# Designing a nanobody against a DUF1499 protein

The target is a DUF1499 domain-containing protein from Henriciella: MSARVDFETIERPGSPNTYLVAPEGLCANATPDADAPSFDLSPEALFAKVESVLSDKSNWSVTHRDPATRQIDLVARTPLLKFKDDVAIRVLPDGANHGKSRLAVYSRSRVGYHDLGANRKRVDSLIAELK

Our starting nanobody, numbered sequentially along its chain, is: QVQLQESGGGLVQAGGSLRLSCAASRSISSMVLLNWYRQPPGMQRELVATIIIGGRLIYADSVKGRFTISRDRARNTVYLQMNSLKPEDTGVYYCNAVEDNEEIDDYLFYWGQGTQVTVSS

Here is the predicted structure of the unmutated complex.
């Protein structure tokens, strides 16, 4: 399903085929795998950079864009077998540092029990491209 | 739209073997995943083995070297050969097929009714 992710209420499956990066307090019903990275950019500037990076991803298709919350939902297709994975990206203001931003990212496989690290690799790569 | 029927379960002594079959009502050649799951008594369903559409096989660590998943495309059947069975292998075994459905641009999941495997000590 390409439904929009609601980070505040998201529930993760028990299967090892998801990866979640988020700031403390955002996800009431899930525990992130890693803390949200911080960026020396305003939320608006980081969101623009996210859109730029996504435009270079030929196997990724945006399904929902919400500029008001700075969230993008998309389907990423794996390189060889073209499995559909869902990715949600939200840019948040950094409450502790005026004018700076944090990133929440959730990547999950639609099928298969074990993702063999694919979702983590995807999220880590995306974060690295944004730094 | 696809019916799956497992067979081959039963009672067997530890160290023994069983071969499970999963007959499909139509071709399984285009399924993106073909799986065997099991549900031990009082536990959640867990993956046992997978065939991925490119031919790659995945096994749960607990069954590696003892179980073999395979298929016969002509007979539309998936198999699970279970050797060196242990009491811990006791449970209901389910066949599962996953189809990439173009009409809904999403996956459809088909499940069999399950077959009981009981391994006595």
């Amino acid at each position: 399903m390409s439904a929009r992710v609601d980070f505040e209420t998201i529930e993760r499956p028990g299967s090892p085929n998801t990866y979640l990066v988020a700031p403390e307090g955002l996800c009431a019903n899930a525990t992130p795998d890693a803390d949200a990275p911080s960026f020396d950019l305003s939320p608006e500037a980081l969101f623009a950079k996210v859109e730029s990076v996504l435009s270079d991803k030929s196997n990724w298709s945006v399904t929902h864009r919400d500029p008001a919350t700075r969230q993008i939902d998309l389907v990423a297709r794996t390189p060889l077998l073209k499995f559909k994975d869902d990715v949600a990206i939200r840019v948040l203001p950094d409450g502790a540092n005026h004018g700076k931003s944090r990133l929440a990212v959730y990547s999950r496989s639609r099928v298969g029990y074990h993702d063999l690290g694919a979702n983590r690799k995807r999220v880590d790569s995306l974060i690295a491209e944004l730094k | 739209q696809v019916q799956l029927q497992e067979s081959g379960g039963g009672l067997v002594q530890a160290g023994g073997s069983l071969r499970l079959s999963c007959a499909a009502s139509r071709s399984i050649s285009s399924m993106v995943l073909l799986n065997w799951y099991r549900q031990p008594p009082g536990m959640q369903r867990e993956l046992v083995a997978t065939i991925i559409i490119g031919g790659r096989l995945i096994y749960a660590d607990s069954v590696k070297g003892r179980f073999t998943i395979s298929r016969d495309r002509a007979r539309n059947t998936v198999y699970l050969q279970m050797n060196s069975l242990k009491p811990e292998d006791t449970g209901v075994y389910y066949c599962n097929a996953v189809e990439d459905n173009e009409e809904i641009d999403d996956y459809l999941f088909y499940w069999g009714q399950g077959t009981q495997v009981t391994v006595s000590s």

Every structure and binding outcome here is a computational prediction, with no experiment behind it.

Round 1. We begin with I53→W/Y107→D, which sharply weakens predicted affinity relative to the starting design, our first reference. Binder I53, in CDR2, only grazes target L81. Y107, in CDR3, does much more: it hydrogen-bonds to the backbone of target K84 and packs against K84, R110 and V111. The variant has no reliable pose, so we have no new contacts to inspect. Losing the aromatic ring is a plausible cause, although the bulky tryptophan may contribute. We keep the starting design.

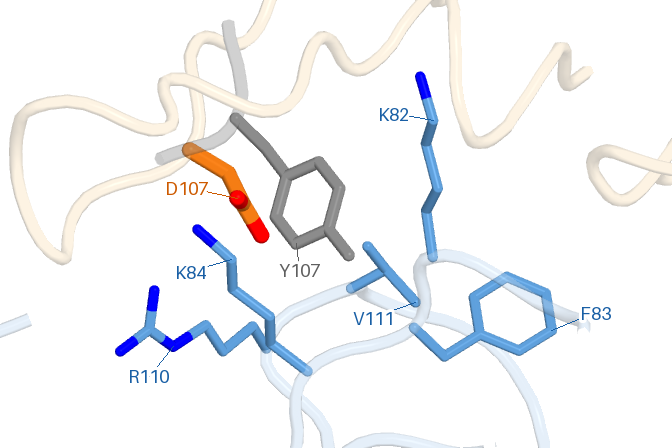
Y107→D beside target K84, R110 and V111, with the old side chain gray, the new one orange and target residues blue. Dashes in these pictures mark polar contacts in a single prediction; the text goes by what most predictions agree on, which may be fewer bonds.

Round 2. Computationally, the binder carrying V98→I/D100→E, both in CDR3, binds better than the reference. Isoleucine keeps the valine's contact with target V111. D100 forms a salt bridge with target K84 alone, whereas E100, one methylene longer, pairs with both R77 and K84. Meanwhile, binder D105 loses its bridge to R77. The longer acid may be better placed to serve this basic pair, but we cannot separate its effect from that of the isoleucine. Both substitutions enter the reference.

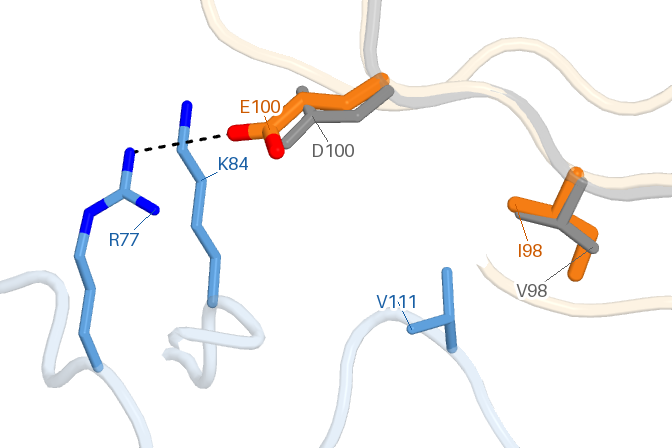
D100→E and V98→I with target R77, K84 and V111.

Round 3. V32→L/Y107→F leaves us with a much weaker predicted binder. V32, in CDR1, rests against target F83, and leucine changes its size and branching. Phenylalanine keeps the ring at 107 but lacks the hydroxyl that presumably bonds to the target's K84 backbone. Both changes look conservative, yet no dependable pose emerges. Either could be responsible, and we keep neither.

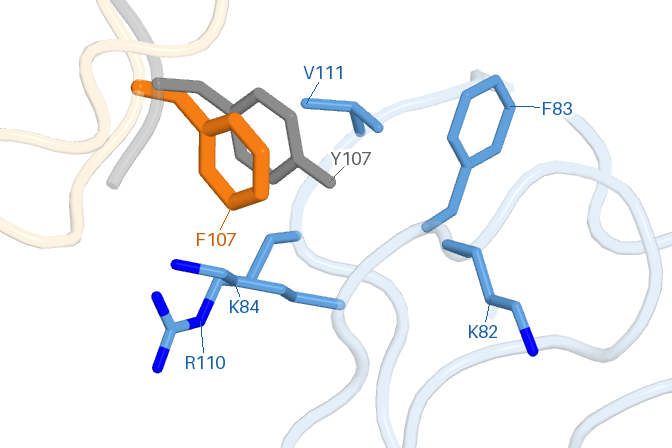
Y107→F, overlaid on the reference pose, near target K84, R110 and V111.

Round 4. With L33→H/R56→Y, predicted affinity falls. Histidine at CDR1 position 33 still touches target F83 and V111, as leucine does. In CDR2, a marginal contact between R56 and target L116 gives way to a tyrosine with no consistent partner. The contacts change too little to explain the result, though a polar imidazole may be a poor match for two hydrophobic neighbors. The reference stands.

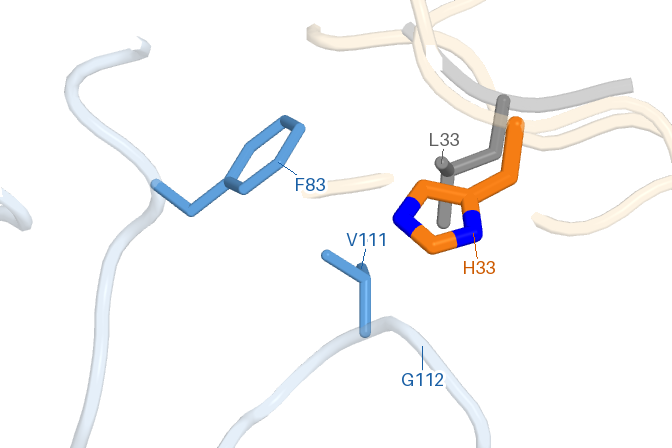
L33→H next to target F83, V111 and G112.

Round 5. The model has D105→F/F109→H, both in CDR3, binding more favorably than the reference. D105 makes a salt bridge with target K84 and backbone hydrogen bonds to K84 and R110. F105 retains only the bond to R110, but now packs against target V75 and K84. At 109, histidine barely reaches target V111, which the phenylalanine packed against. Why might giving up a salt bridge pay? Binder E100 already pairs with K84, so covering V75 and the lysine's hydrocarbon stem may be worth more than another charge. That is an inference from a double change, and we carry both forward.

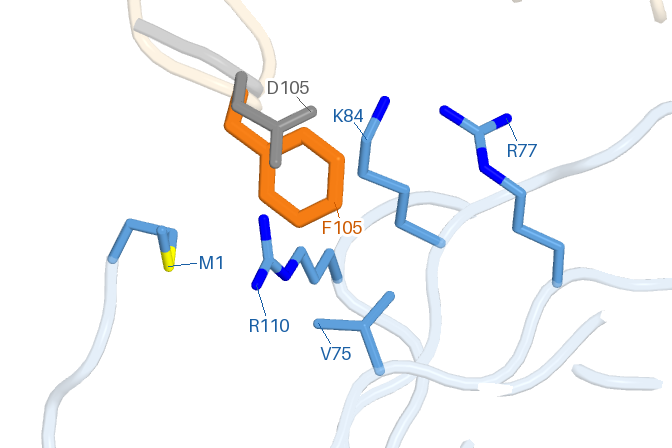
D105→F among target V75, R77, K84 and R110.

Round 6. L33→H/I53→Q/I104→L makes for a far weaker binder in the prediction, and no pose can be trusted. In the reference, L33 sits against target F83 and V111, while I53 and CDR3's I104 just brush target L81 and M1, respectively. Histidine at 33 was compatible with a pose in round 4, so it is unlikely to be the whole explanation. Two polar side chains near one hydrophobic patch may be too many. We discard all three.

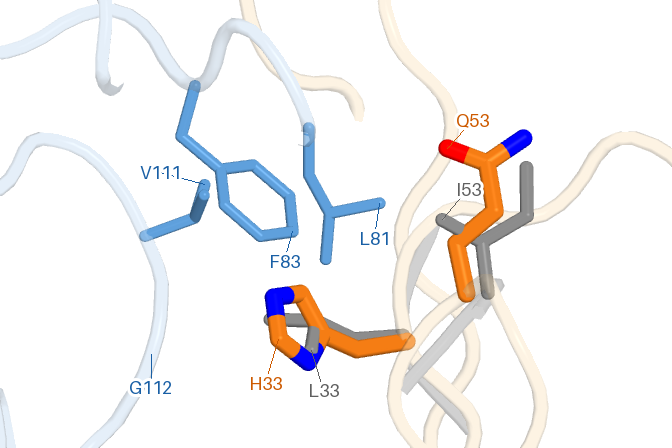
L33→H and I53→Q, placed on the reference pose, with target L81, F83 and V111.

Round 7. I98→V/F105→D, which restores two starting residues, greatly lowers predicted affinity. Valine still contacts target V111. Aspartate recovers its salt bridge and backbone hydrogen bond to target K84 and keeps the bond to R110, but the ring's packing against V75 and K84 is gone. Notice that more polar contacts need not mean a better interface. The result fits our reading of round 5, although the smaller residue at 98 may share the blame. We stay with I98 and F105.

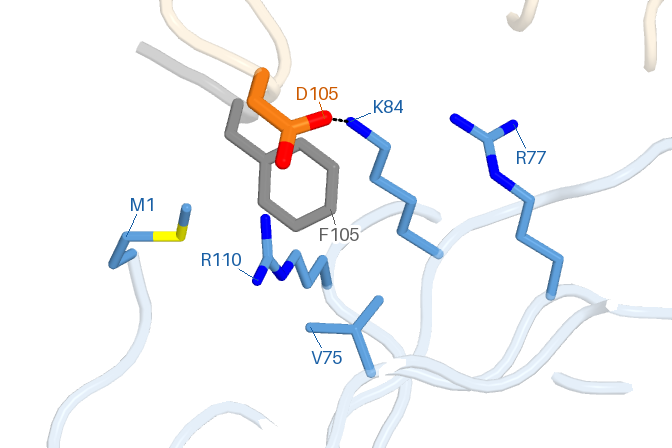
F105→D beside target V75, K84 and R110.

Round 8. In the calculation, V32→I/F105→D binds far less favorably than the reference. The aspartate makes the same exchange as in round 7, gaining polar contacts with target K84 at the expense of packing. Isoleucine at 32, although larger than valine, only skims target F83 and V111, so extra bulk does not bring a closer fit. Two unfavorable variants now share the loss of F105, which strengthens the case for that ring. The reference is unchanged.

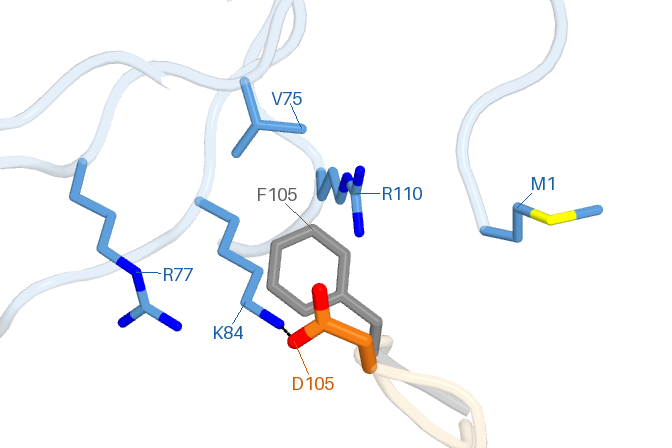
F105→D with target V75, R77 and K84.

Round 9. I58→V/E100→A/F105→L gives a much poorer predicted binder, without a credible pose. I58, in CDR2, has only a glancing contact with target L116. The other two substitutions cut deeper: alanine cannot form E100's salt bridges to target R77 and K84, and leucine lacks the flat face that F105 lays against V75 and K84. Disturbing charge pairing and packing around the same lysine probably accounts for the loss. None is retained.

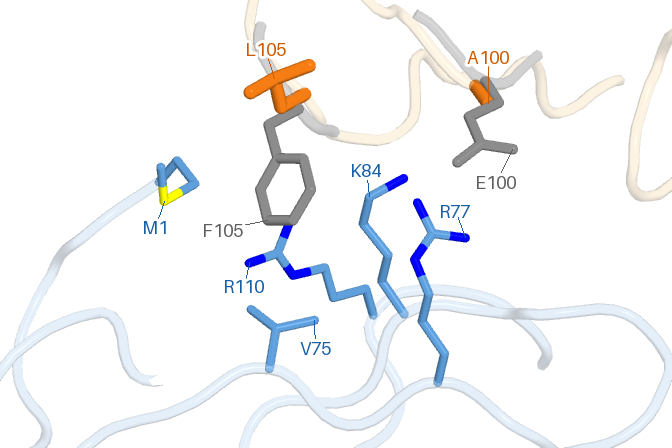
F105→L and E100→A, superimposed on the reference pose, near target V75, R77 and K84.

Round 10. V32→R/I52→V/R56→K improves predicted affinity. Arginine at 32 preserves the packing against target F83 and adds a hydrogen bond to the backbone of target L81. Its long stem and polar tip plausibly let it do both jobs. In CDR2, the smaller V52 still contacts F83, and neighboring I53 now packs there too. K56 settles against target L116, which the arginine only grazed. We cannot apportion the gain, and all three substitutions join the reference.

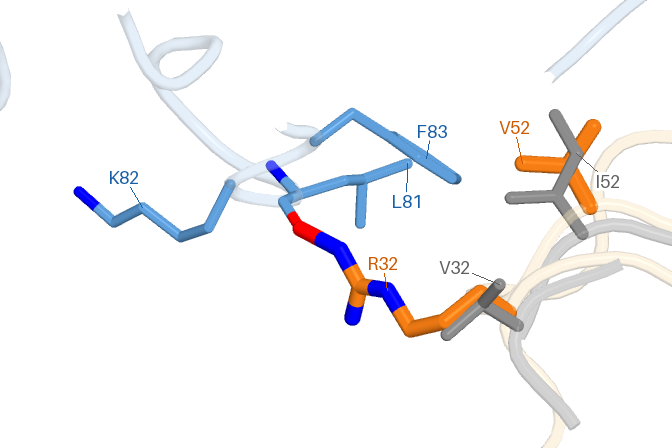
V32→R and I52→V around target L81, K82 and F83.

Round 11. Computationally, R32→T/I98→Y/Y107→E binds much worse than this reference, and its placement is unresolved. Threonine is probably too short to reach the target's L81 backbone as R32 does. Tyrosine at 98 puts a large ring where isoleucine meets target V111. Glutamate at 107 might seem suited to target K84 and R110, but it removes the ring that packs against them and V111. With three contact sites altered together, we cannot name one cause. We keep the reference.

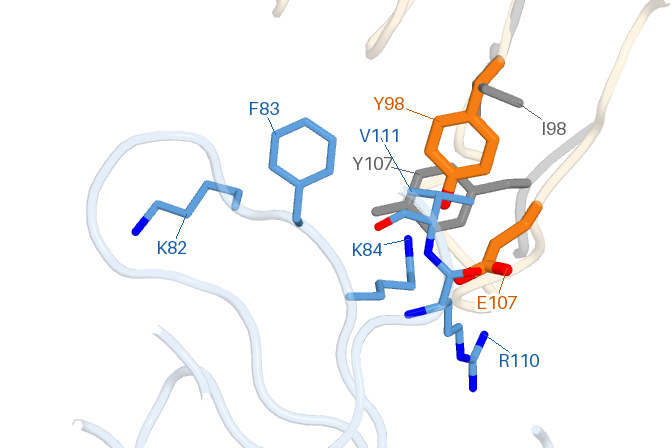
Y107→E and I98→Y, laid over the reference pose, with target K84, R110 and V111.

Round 12. R32→E/L33→F/V52→T leaves the nanobody a far weaker binder by prediction, again with no convincing pose. All three original residues contact target F83. Glutamate cannot donate arginine's hydrogen bond to the L81 backbone, phenylalanine may crowd the space by F83 and V111, and threonine replaces a methyl group with a hydroxyl. Together they likely spoil the fit around the target's ring, and we set them aside.

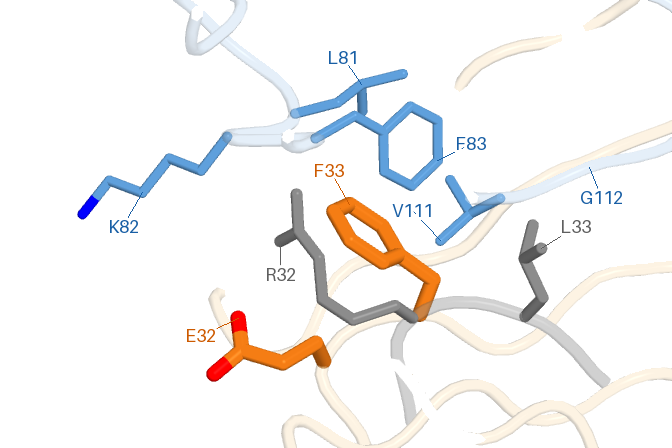
L33→F and R32→E beside target L81, F83 and V111.

Round 13. E100→D/F105→D reduces predicted affinity. The shorter acid at 100 keeps target K84 but loses R77. D105 picks up R77 and retains the backbone hydrogen bond to target R110, while giving up the packing against V75 and K84. Binder E102, also in CDR3, loses its bridge to K84. Adding an acid thus seems to reshuffle the salt bridges while sacrificing hydrophobic contact. E100 and F105 stay.

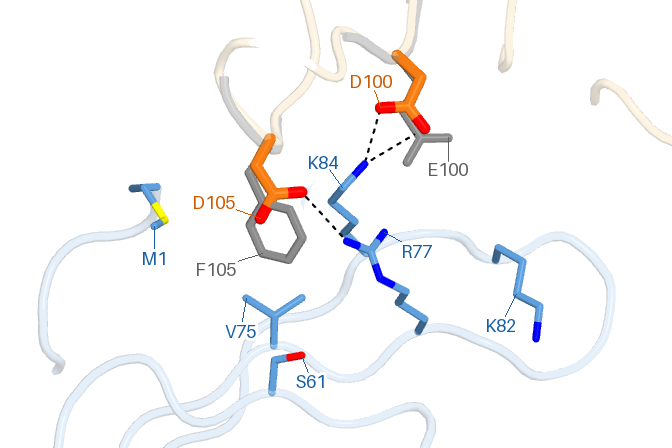
F105→D and E100→D with target V75, R77 and K84.

Round 14. The modelled binder carrying I53→F/D106→W/Y107→W compares very unfavorably with the reference and finds no reliable pose. I53 packs against target F83, and CDR3's D106 both packs and forms a salt bridge with target R110. Tryptophan at 106 removes that charge pairing, while at 107 it changes the ring's shape and hydrogen-bonding geometry beside target K84. Three larger aromatics may simply not fit, and we adopt none.

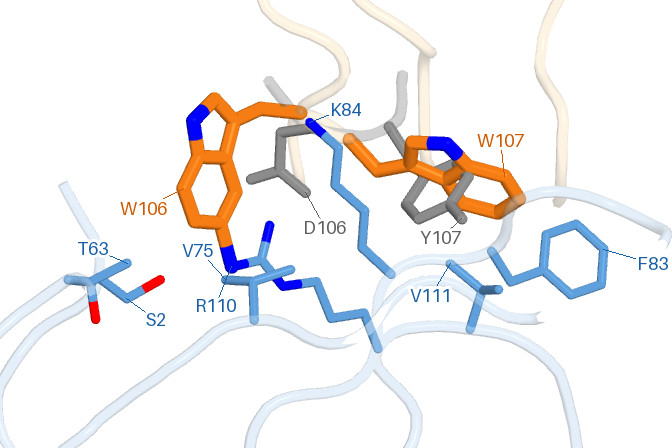
Y107→W and D106→W near target K84, R110 and V111.

Round 15. R32→G/E102→R/Y107→F yields a much weaker predicted binder whose pose is undetermined. Glycine removes the side chain that engages target L81 and F83. E102 bridges target R77 and K84, so arginine there would be expected to turn attraction into repulsion. Phenylalanine again deletes the hydroxyl at 107. Any of these could be costly, and the reference holds.

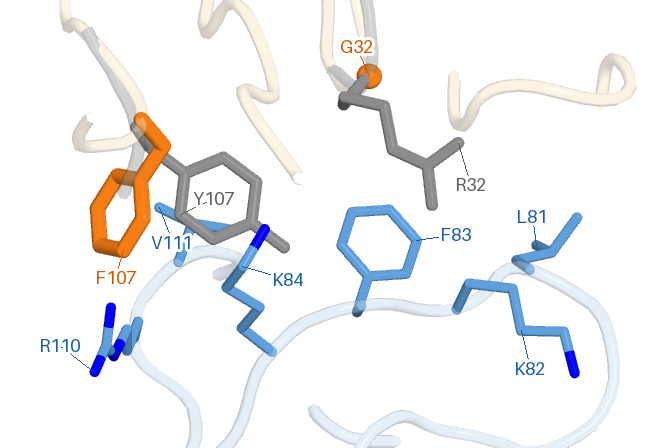
Y107→F and R32→G, set on the reference pose, with target L81, F83 and K84.

Round 16. R32→S/V52→N/Y107→F strongly weakens computed affinity, leaving no trustworthy pose. Serine and asparagine put small polar groups where R32 and V52 pack against target F83, and phenylalanine cannot make tyrosine's side-chain hydrogen bond to the target's K84 backbone. All three variants containing F107 have lost their pose. That points toward the hydroxyl, but each also changes position 32, so the evidence is confounded. We retain the reference.

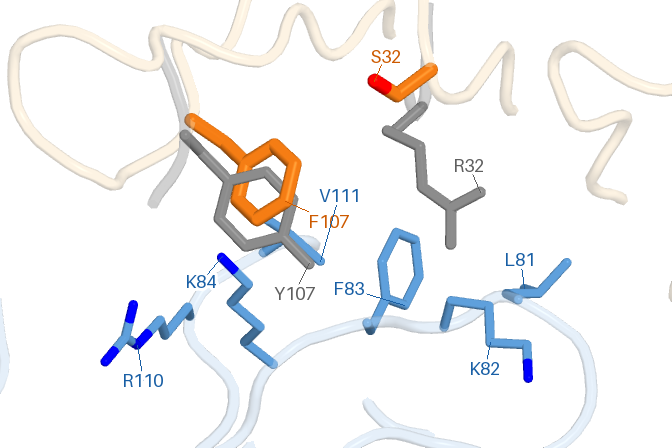
Y107→F and R32→S beside target L81, F83 and K84.

Round 17. In the model, D106→I/Y107→D binds far less well than the reference, and no pose is well supported. Isoleucine cannot reproduce D106's salt bridge with target R110, and aspartate cannot supply Y107's broad packing against target K84, R110 and V111. Moving the negative charge one residue along evidently does not compensate, suggesting that its placement and the neighboring ring matter. We reject the pair.

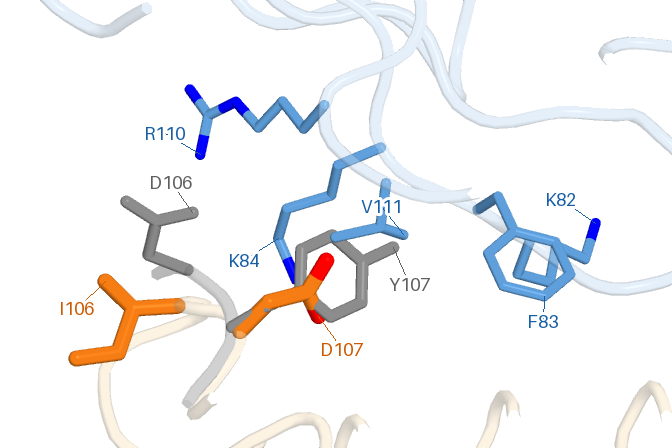
Y107→D and D106→I, mapped onto the reference pose, with target K84, R110 and V111.

Our best design is therefore the one from round 10, carrying V32→R/I52→V/R56→K/V98→I/D100→E/D105→F/F109→H. It is predicted to bind far better than the starting nanobody, with moderate confidence in the interface.

Its sequence is: QVQLQESGGGLVQAGGSLRLSCAASRSISSMRLLNWYRQPPGMQRELVATIVIGGKLIYADSVKGRFTISRDRARNTVYLQMNSLKPEDTGVYYCNAIEENEEIFDYLHYWGQGTQVTVSS

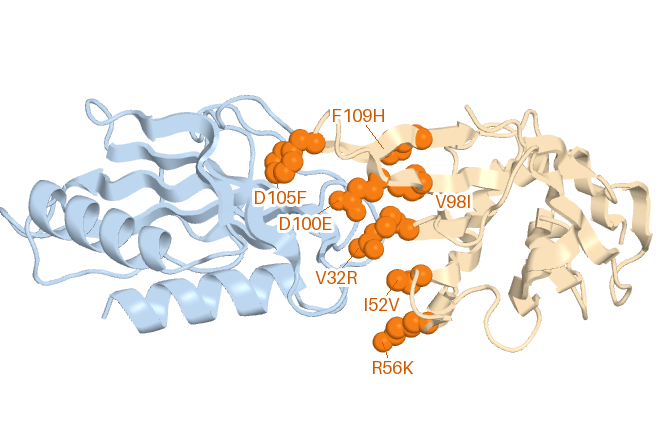
The whole final complex, with the target pale blue, the binder pale orange and side chains that differ from the start shown as orange spheres.

So what does this target want? No substitution is tested alone, so our answer rests on patterns. Around target F83 and V111, the predictions favor aliphatic side chains: binder L33, V52, I53 and I98. They also favor R32, which packs against F83 while hydrogen-bonding to the L81 backbone. At the edge of the site, binder K56 and I58 cover target L116, and framework L47, never varied, meets target Y113.

On the target's basic residues, the predictions favor acids and rings together. Binder E100 and E102 pair with target R77 and K84, and D106 pairs with R110. F105 covers target V75 and K84, while Y107 packs against K84, R110 and V111 and bonds to the K84 backbone. Every variant that replaces this tyrosine loses its pose.

The predictions argue against trading either ring for an acid, removing or reversing the charges at 100, 102 and 106, and surrounding target F83 with short polar groups or bulky aromatics. They favor a binder that pairs with the charged tips of the target's lysine and arginines while keeping their stems, and the hydrophobic surface beside them, covered.